# A nanobody against a DUF6794 protein

The target is the DUF6794 domain-containing protein from Methylomagnum ishizawai.

Target sequence: MNTPHAPFDPKSEPDCPLTLHDAVARTLDHLSEREARIIAHLPETGLEELNRYGLGADIRKRFALWRGNRGLMAACGALNPEDASLEIIRAVWERLRAG

Starting nanobody, numbered sequentially along the chain: QVQLVESGGGLVQAGGSLRLSCAASGNVGRFYLVGWYRQTPGSQRELVATILLMRSGNAGNTNYVDSVKGRFTISGDNAKNTVYLQMSSLKPEDTAVYYCNLEQGFGSGGSGGDYWGQGTQVTVSS

In silico complex, binder last:
């Protein structure tokens, strides 16, 4: 019945983002000032490493991408969790570079 | 924990060059931002240049304060955990204590941190 990795249910997790815009906003809210500065200095070629080993792993876990948050995955135009988290990271990166 | 040691400061004539080094020991992590700052007596520390370093060996963007653009170059050597500031065309206004700062990012294996070195004096005579 209850498992540590229960499938994603939007009714059970109303605070989990279902849109790209919300995912970006929540990611920005969770970043420390130090983390934001680091992201702002990344080249585009560094986003894959951040996605694979850093922020992307946290995003995939926090936003239930491996547990079937298909709404967010579709909103990112992604076929898999790693591509979804990369789209979120790219949008975060573009925001932080501009500002 | 991370420890930073600056070296390479000294006395130089205007128009001359110096190369500062910032050697980091300890676990710097997968992403870290290194900055050179400088300070004169009675003033706050001023950012001079930054570089992002990644364990993959990729260097991130560099940034410079306008007063040093074209004269100073920041670079990193991940194999040595060392960041350099090459200073050229030095002016008396560049006289200051130069400090290295390291900010750890994602995947650092700890809470992360903000570390400073002891500083190295640069004196540019006219």
């Amino acid at each position: 019945m209850n498992t540590p990795h229960a499938p994603f249910d939007p009714k059970s997790e109303p605070d989990c983002p279902l849109t790209l815009h919300d995912a970006v906003a929540r990611t920005l809210d969770h970043l420390s000032e130090r983390e934001a500065r680091i992201i702002a200095h990344l080249p585009e070629t560094g986003l894959e490493e951040l996605n694979r080993y850093g922020l992307g792993a946290d995003i995939r876990k926090r936003f239930a991408l491996w547990r079937g948050n298909r709404g967010l995955m579709a909103a990112c135009g992604a076929l898999n969790p790693e591509d979804a988290s990369l789209e979120i990271i790219r949008a975060v990166w573009e925001r932080l570079r501009a500002g | 924990q991370v420890q930073l040691v600056e070296s390479g400061g000294g006395l130089v004539q205007a128009g001359g060059s110096l190369r500062l080094s910032c050697a980091a020991s300890g676990n710097v992590g997968r992403f870290y931002l290194v900055g050179w700052y400088r300070q004169t007596p009675g003033s706050q520390r001023e950012l001079v240049a930054t570089i992002l370093l990644m364990r993959s060996g990729n260097a991130g963007n560099t940034n410079y304060v306008d007063s040093v653009k074209g004269r100073f170059t920041i670079s990193g050597d991940n194999a040595k955990n060392t960041v350099y500031l090459q200073m050229s065309s030095l002016k008396p206004e560049d006289t200051a204590v130069y400090y290295c700062n390291l900010e750890q990012g994602f995947g650092s294996g700890g809470s992360g941190g903000d570390y400073w070195g002891q500083g190295t004096q640069v004196t540019v005579s006219s």

Every structure and binding effect described here is predicted by computation rather than measured.

## CDR1 and the target's helices

Step 1, F31A, is predicted to weaken binding greatly. In the starting design, this CDR1 phenylalanine rests against the target's L42, E49 and L50. Alanine leaves only a methyl group to cover that largely nonpolar patch, which probably explains why the model can no longer place the nanobody reliably. The starting design remains the incumbent.

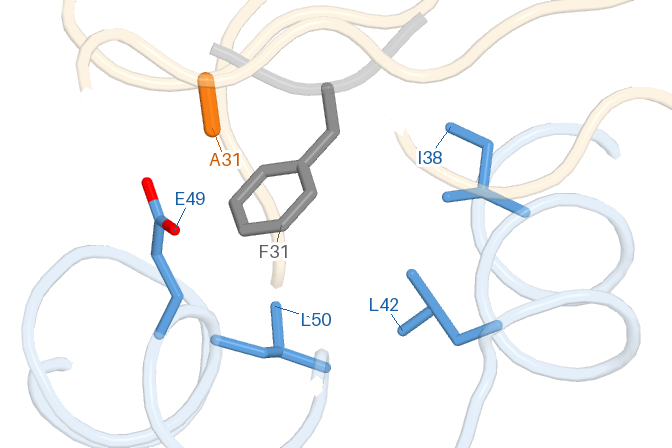
F31A beside target I38, L42, E49 and L50, with the old side chain gray, the new one orange and target residues blue. The close-ups each come from a single predicted structure, whose polar contacts are dashed; some don't hold up in repeat predictions, and the text doesn't count them.

Step 2, L33Q/Q104R, makes the nanobody far less likely to bind, by the model. L33 in CDR1 lies against target H41, while Q104 in CDR3 makes a backbone hydrogen bond to target R34. The variant has no dependable complex. Lost nonpolar contact or added positive charge near the target's arginines could be responsible, but this step cannot separate them.

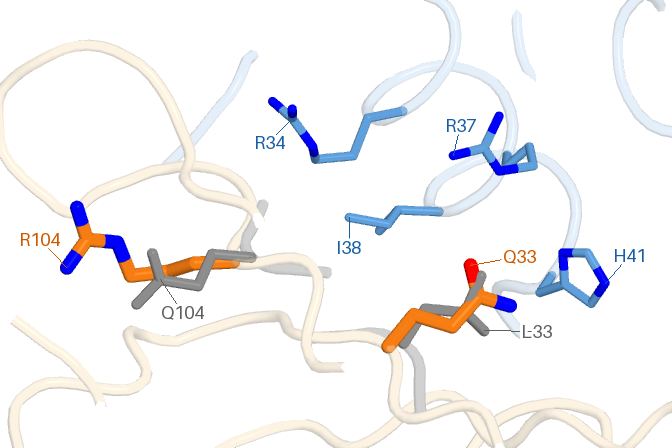
L33Q/Q104R with target R34, R37, I38 and H41.

## Loop positions at the rim

Step 3, S111R, leaves predicted binding about the same and is not kept. Neither serine nor arginine at this CDR3 position holds a lasting contact, so the added charge appears to have no partner here.

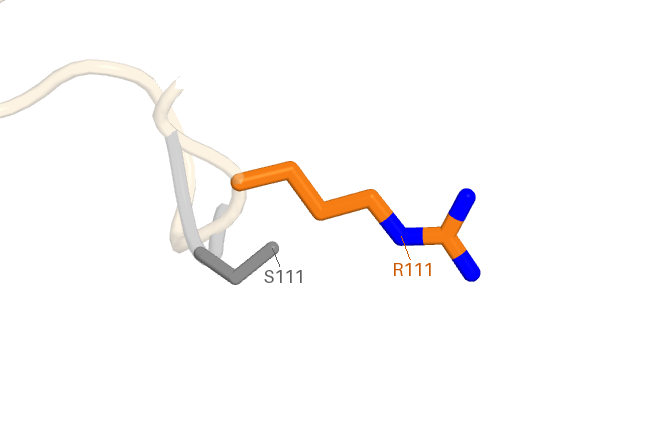
S111R, with no target residue near enough to draw.

In step 4, G107P is predicted to strengthen binding, and the variant becomes the incumbent. Neither residue engages the target consistently, so direct contact does not explain the gain. Proline restricts the backbone and may steady the glycine-rich CDR3 next to the binder's F106, which sits among hydrophobic target side chains.

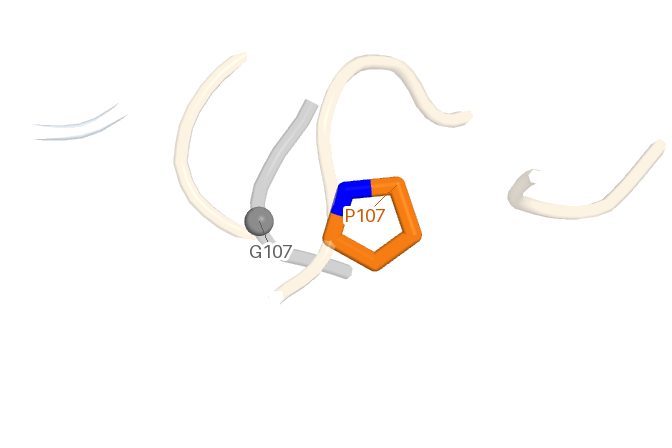
G107P, with no target residue within drawing distance.

Step 5, G29S/S111R, has little effect on predicted binding, and the incumbent stands. Position 29 in CDR1 and position 111 lack persistent contacts both before and after. A backbone hydrogen bond from the binder's G112 to target R34 disappears without an evident net cost.

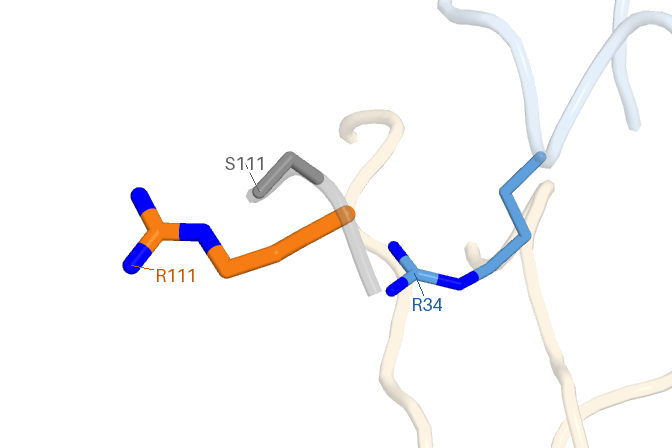
The S111R change of step 5, with target R34.

Step 6, R30G/S111R, is predicted to strengthen binding greatly, and both changes join G107P in the incumbent. In CDR1, losing R30 removes a salt bridge to target E49 and contact with target Y53. R111, however, now forms a salt bridge with target E35, a hydrogen bond to the backbone of target H30 and a backbone hydrogen bond to target R34. The binder's L33, R55 and F106 also gain contact with target R37, Y53 and L31, respectively.

Since S111R made no difference earlier, removing R30 may let the loops settle where R111 can reach the target. R30G is never tried alone, though, so the credit belongs to the pair.

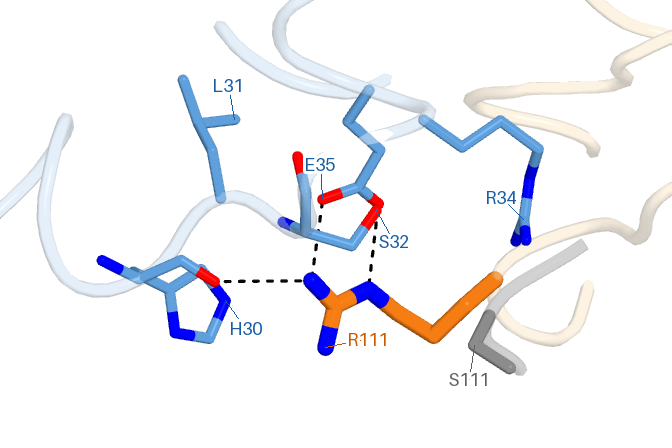
The S111R change of step 6, with target H30, L31, S32, R34 and E35.

With Y32T in step 7, the nanobody is more likely to bind, by the model, and the change is carried forward. Neither side chain has a stable contact with the target. The neighbouring F31 gains target I38, while the binder's M54 loses target L42, so the smaller residue may help indirectly by letting CDR1 adjust.

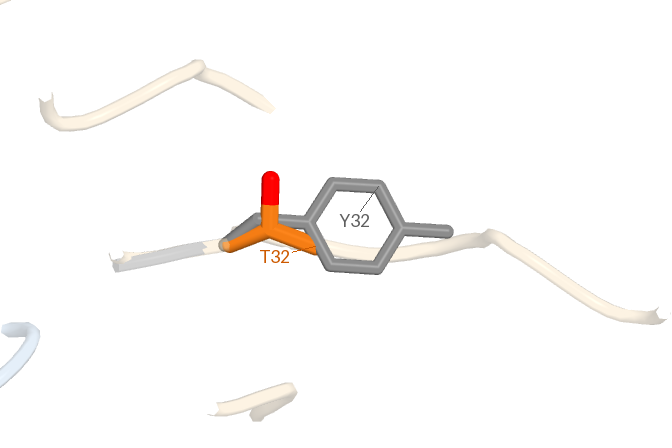
Y32T, with no target residue close enough to show.

## The helical face from R34 to H41

Step 8, G112P, is predicted to weaken binding sharply and is dropped. This CDR3 glycine makes a backbone hydrogen bond to target R34, which proline only grazes. The binder's Q104 also loses its bond to R34, F106 loses target L31, and R111 loses its bond to target H30. Proline lacks an amide hydrogen and cannot adopt many of glycine's conformations, so it probably distorts this stretch of the loop.

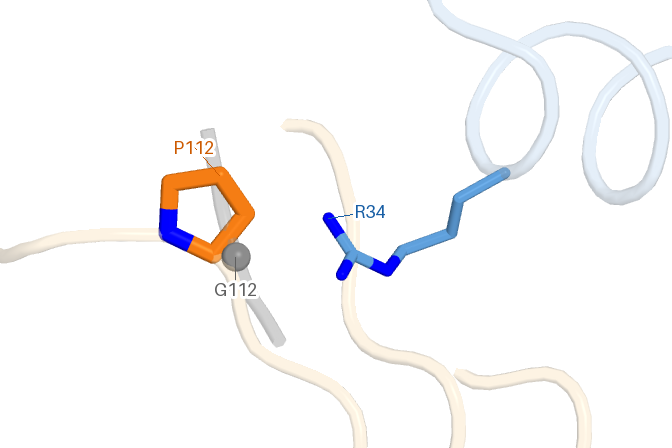
G112P beside target R34.

Step 9, F31N/L33F, leaves the design far less likely to bind, by the model. In the incumbent, F31 covers target I38, L42, E49 and L50, and L33 meets target R37 and H41. The variant finds no convincing placement. Polar asparagine seems a poor match for the leucines, and phenylalanine may crowd position 33, but their shares of the loss are unknown.

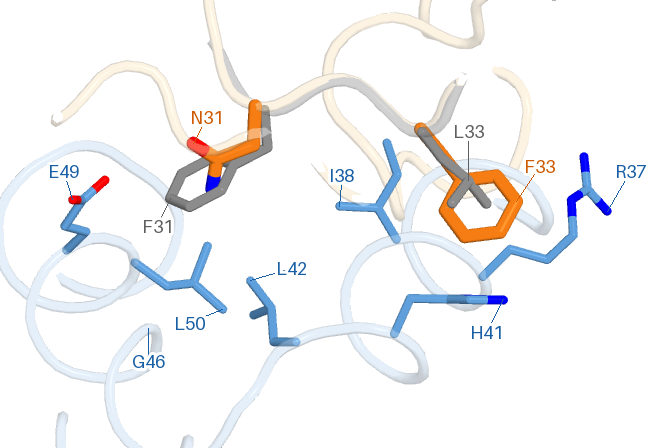
F31N/L33F laid onto the earlier design's pose, with target R37, I38, H41, L42, G46, E49 and L50.

In step 10, R111Y/G113P is predicted to weaken binding greatly. R111 gives up its salt bridge to target E35 and its hydrogen bonds to target H30 and R34, and G113 loses its backbone bond to R34. Both replacements merely brush that arginine. New hydrogen bonds from framework N61 and N63 to target H41 do not compensate. Proline may again be disturbing the loop, although the tyrosine could also contribute.

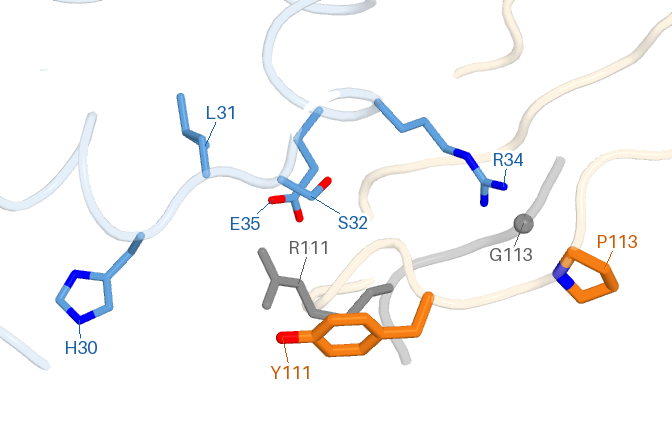
R111Y/G113P with target H30, L31, S32, R34 and E35.

Step 11, L33Q alone, is predicted to weaken binding. Leucine fits against target R37 and H41, whereas glutamine makes only glancing contact with target I38 and H41, and framework N61 slips off target P43. A nonpolar side chain appears better suited to the histidine ring and the arginine's aliphatic stem.

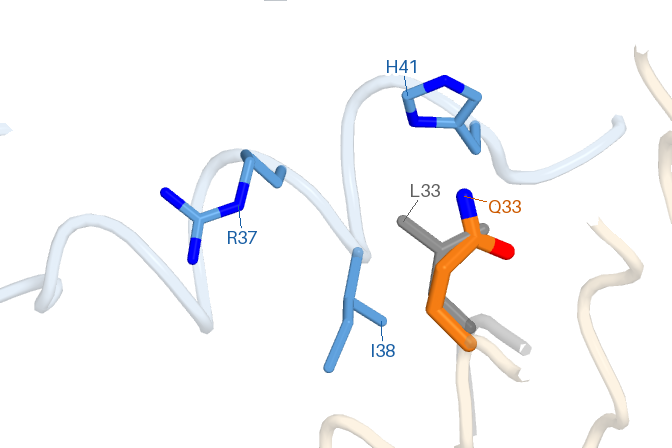
L33Q with target R37, I38 and H41.

By the model, step 12, L33F/S56A, makes binding much less likely. F33 keeps target H41 but loses R37. In CDR2, A56 retains the backbone hydrogen bond to target E49 but lacks the hydroxyl for serine's side-chain bond. The binder's N61 also leaves target H41 and P43, and F106 leaves target I38. Extra bulk, the missing hydroxyl or both may be at fault.

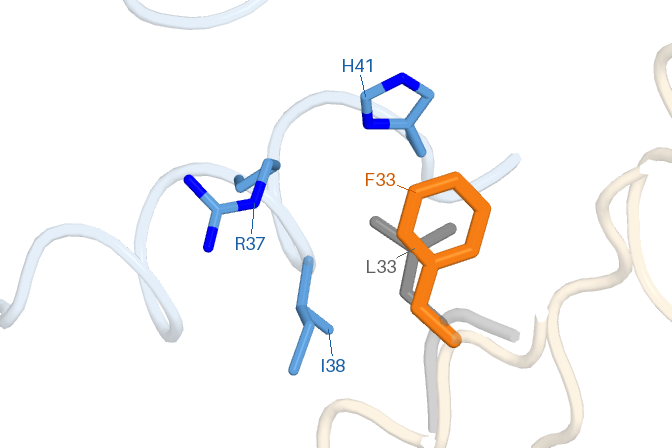
The L33F change of step 12, with target R37, I38 and H41.

## CDR3 and the charged patch

Step 13, E103H/R111N, is predicted to weaken binding markedly. The binder's E103 lies along target R34 and forms a salt bridge with target R37. Histidine keeps the R34 contact and offers R37 a hydrogen bond instead. N111 holds none of the arginine's contacts, and G112 loses its backbone bond to R34. Neither change can be blamed alone.

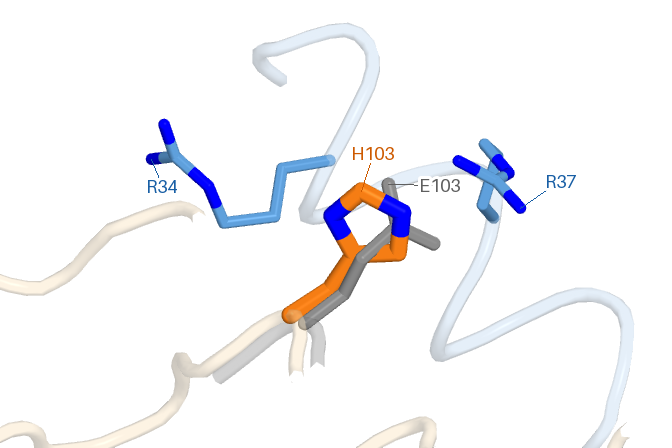
The E103H change of step 13, with target R34 and R37.

E103W, in step 14, makes the nanobody far less likely to bind, by the model, and no reliable complex emerges. A large indole replaces the carboxylate that paired with target R37, and it is probably too bulky for the space beside target R34 and R37.

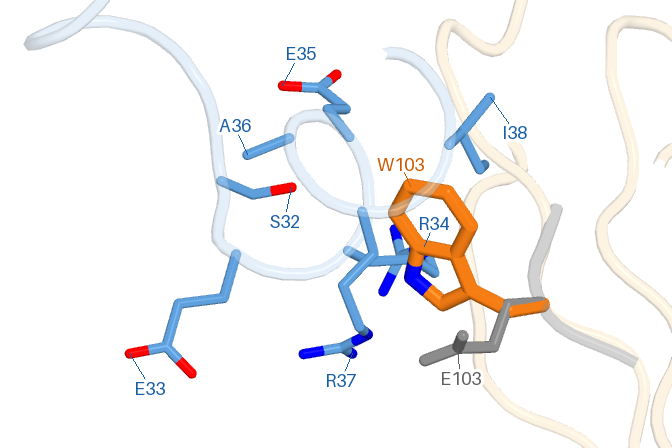
E103W laid onto the earlier design's pose, with target residues S32 through I38.

Step 15, E103Q/R111S, leaves predicted binding essentially unchanged, so the incumbent stays. Q103 lies against target R34 and R37 and hydrogen-bonds to R37. S111 has no lasting contact, and the binder's F31 and F106 both lose target I38. The salt bridges at 103 and 111 are gone here just as in step 13, so their loss alone cannot explain that result. Glutamine's resemblance to glutamate suggests that shape and hydrogen bonding matter more than charge at 103.

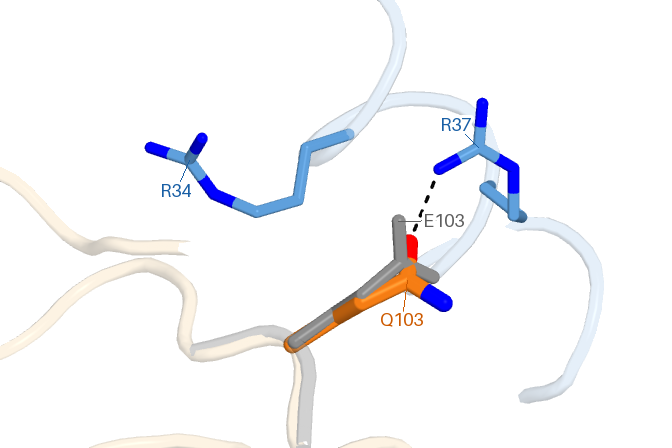
The E103Q change of step 15, with target R34 and R37.

After Q104M in step 16, the design is about as likely to bind as before, by the model, and the change is not adopted. Methionine preserves the backbone hydrogen bond to target R34, which needs no particular side chain. The binder's R111 loses its links to target H30, R34 and E35, another sign that they may be dispensable.

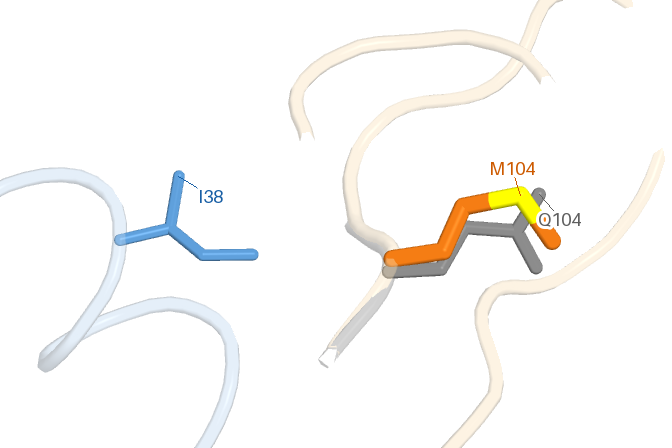
Q104M beside target I38.

## The nonpolar surface around I38

Step 17, L33I, is predicted to weaken binding. Isoleucine keeps target R37 and H41 and adds I38, but framework N61 loses its close fit against target H41 and P43. Branching nearer the backbone may shift how the nanobody sits, so hydrophobicity alone seems insufficient at this position.

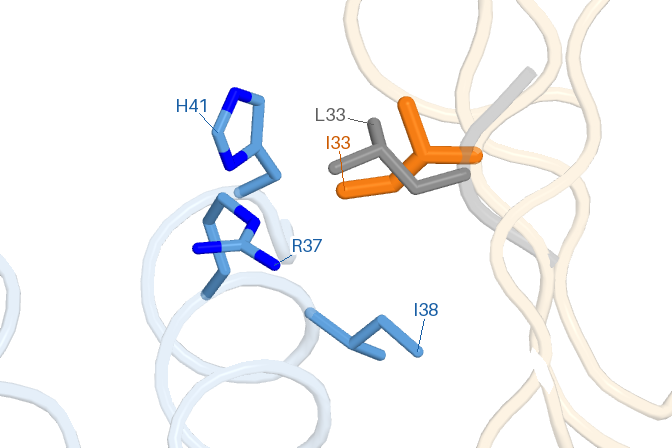
L33I with target R37, I38 and H41.

Step 18, F106T, is predicted to weaken binding severely. This CDR3 ring nestles among target L31, E35, I38, I39, L50 and L55, and with threonine the model cannot settle on a complex. A short, partly polar side chain presumably leaves that hydrophobic pocket unfilled.

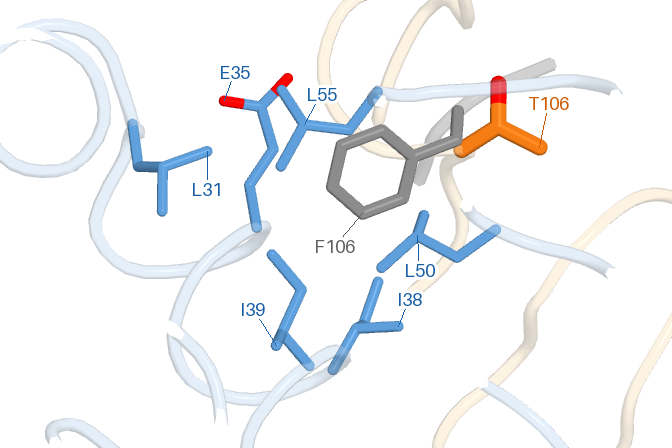
F106T with target L31, E35, I38, I39, L50 and L55.

## The whole interface

The best design is the incumbent from step 7, carrying R30G/Y32T/G107P/S111R. It is predicted to bind far more strongly than the starting nanobody, and its interface is modelled with confidence.

Final sequence: QVQLVESGGGLVQAGGSLRLSCAASGNVGGFTLVGWYRQTPGSQRELVATILLMRSGNAGNTNYVDSVKGRFTISGDNAKNTVYLQMSSLKPEDTAVYYCNLEQGFPSGGRGGDYWGQGTQVTVSS

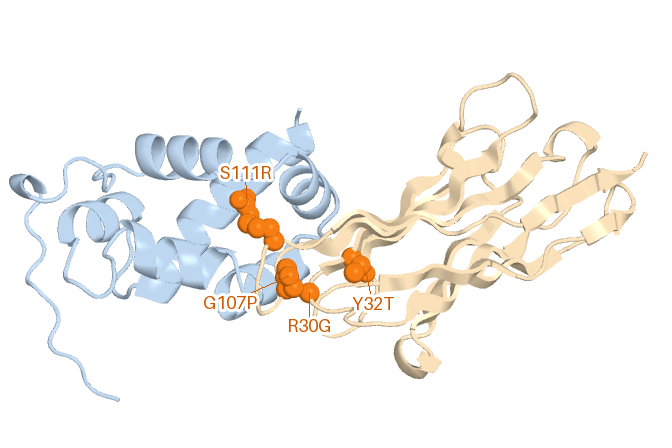
The final complex, with the target pale blue, the binder pale orange and side chains that differ from the start as orange spheres.

The predictions favor a binder with phenylalanines at 31 and 106 to cover the target's leucines and isoleucines, and leucine at 33 against target R37 and H41. At 103 they favor glutamate beside target R34 and R37, with glutamine tolerated in the one pairing tried. Glycines at 112 and 113 offer backbone bonds to target R34. In the preferred design, CDR2 and framework N61 cover target H41 to P43, while S56 bonds to target E49.

Around this core, the model prefers proline at 107, threonine at 32, and glycine at 30 together with arginine at 111, although that arginine's contacts can be lost without clear cost. It disfavors small replacements for either phenylalanine, glutamine or isoleucine at 33, tryptophan at 103 and proline at 112. Phenylalanine at 33, histidine at 103 and proline at 113 are also suspect, though each appears only alongside another change.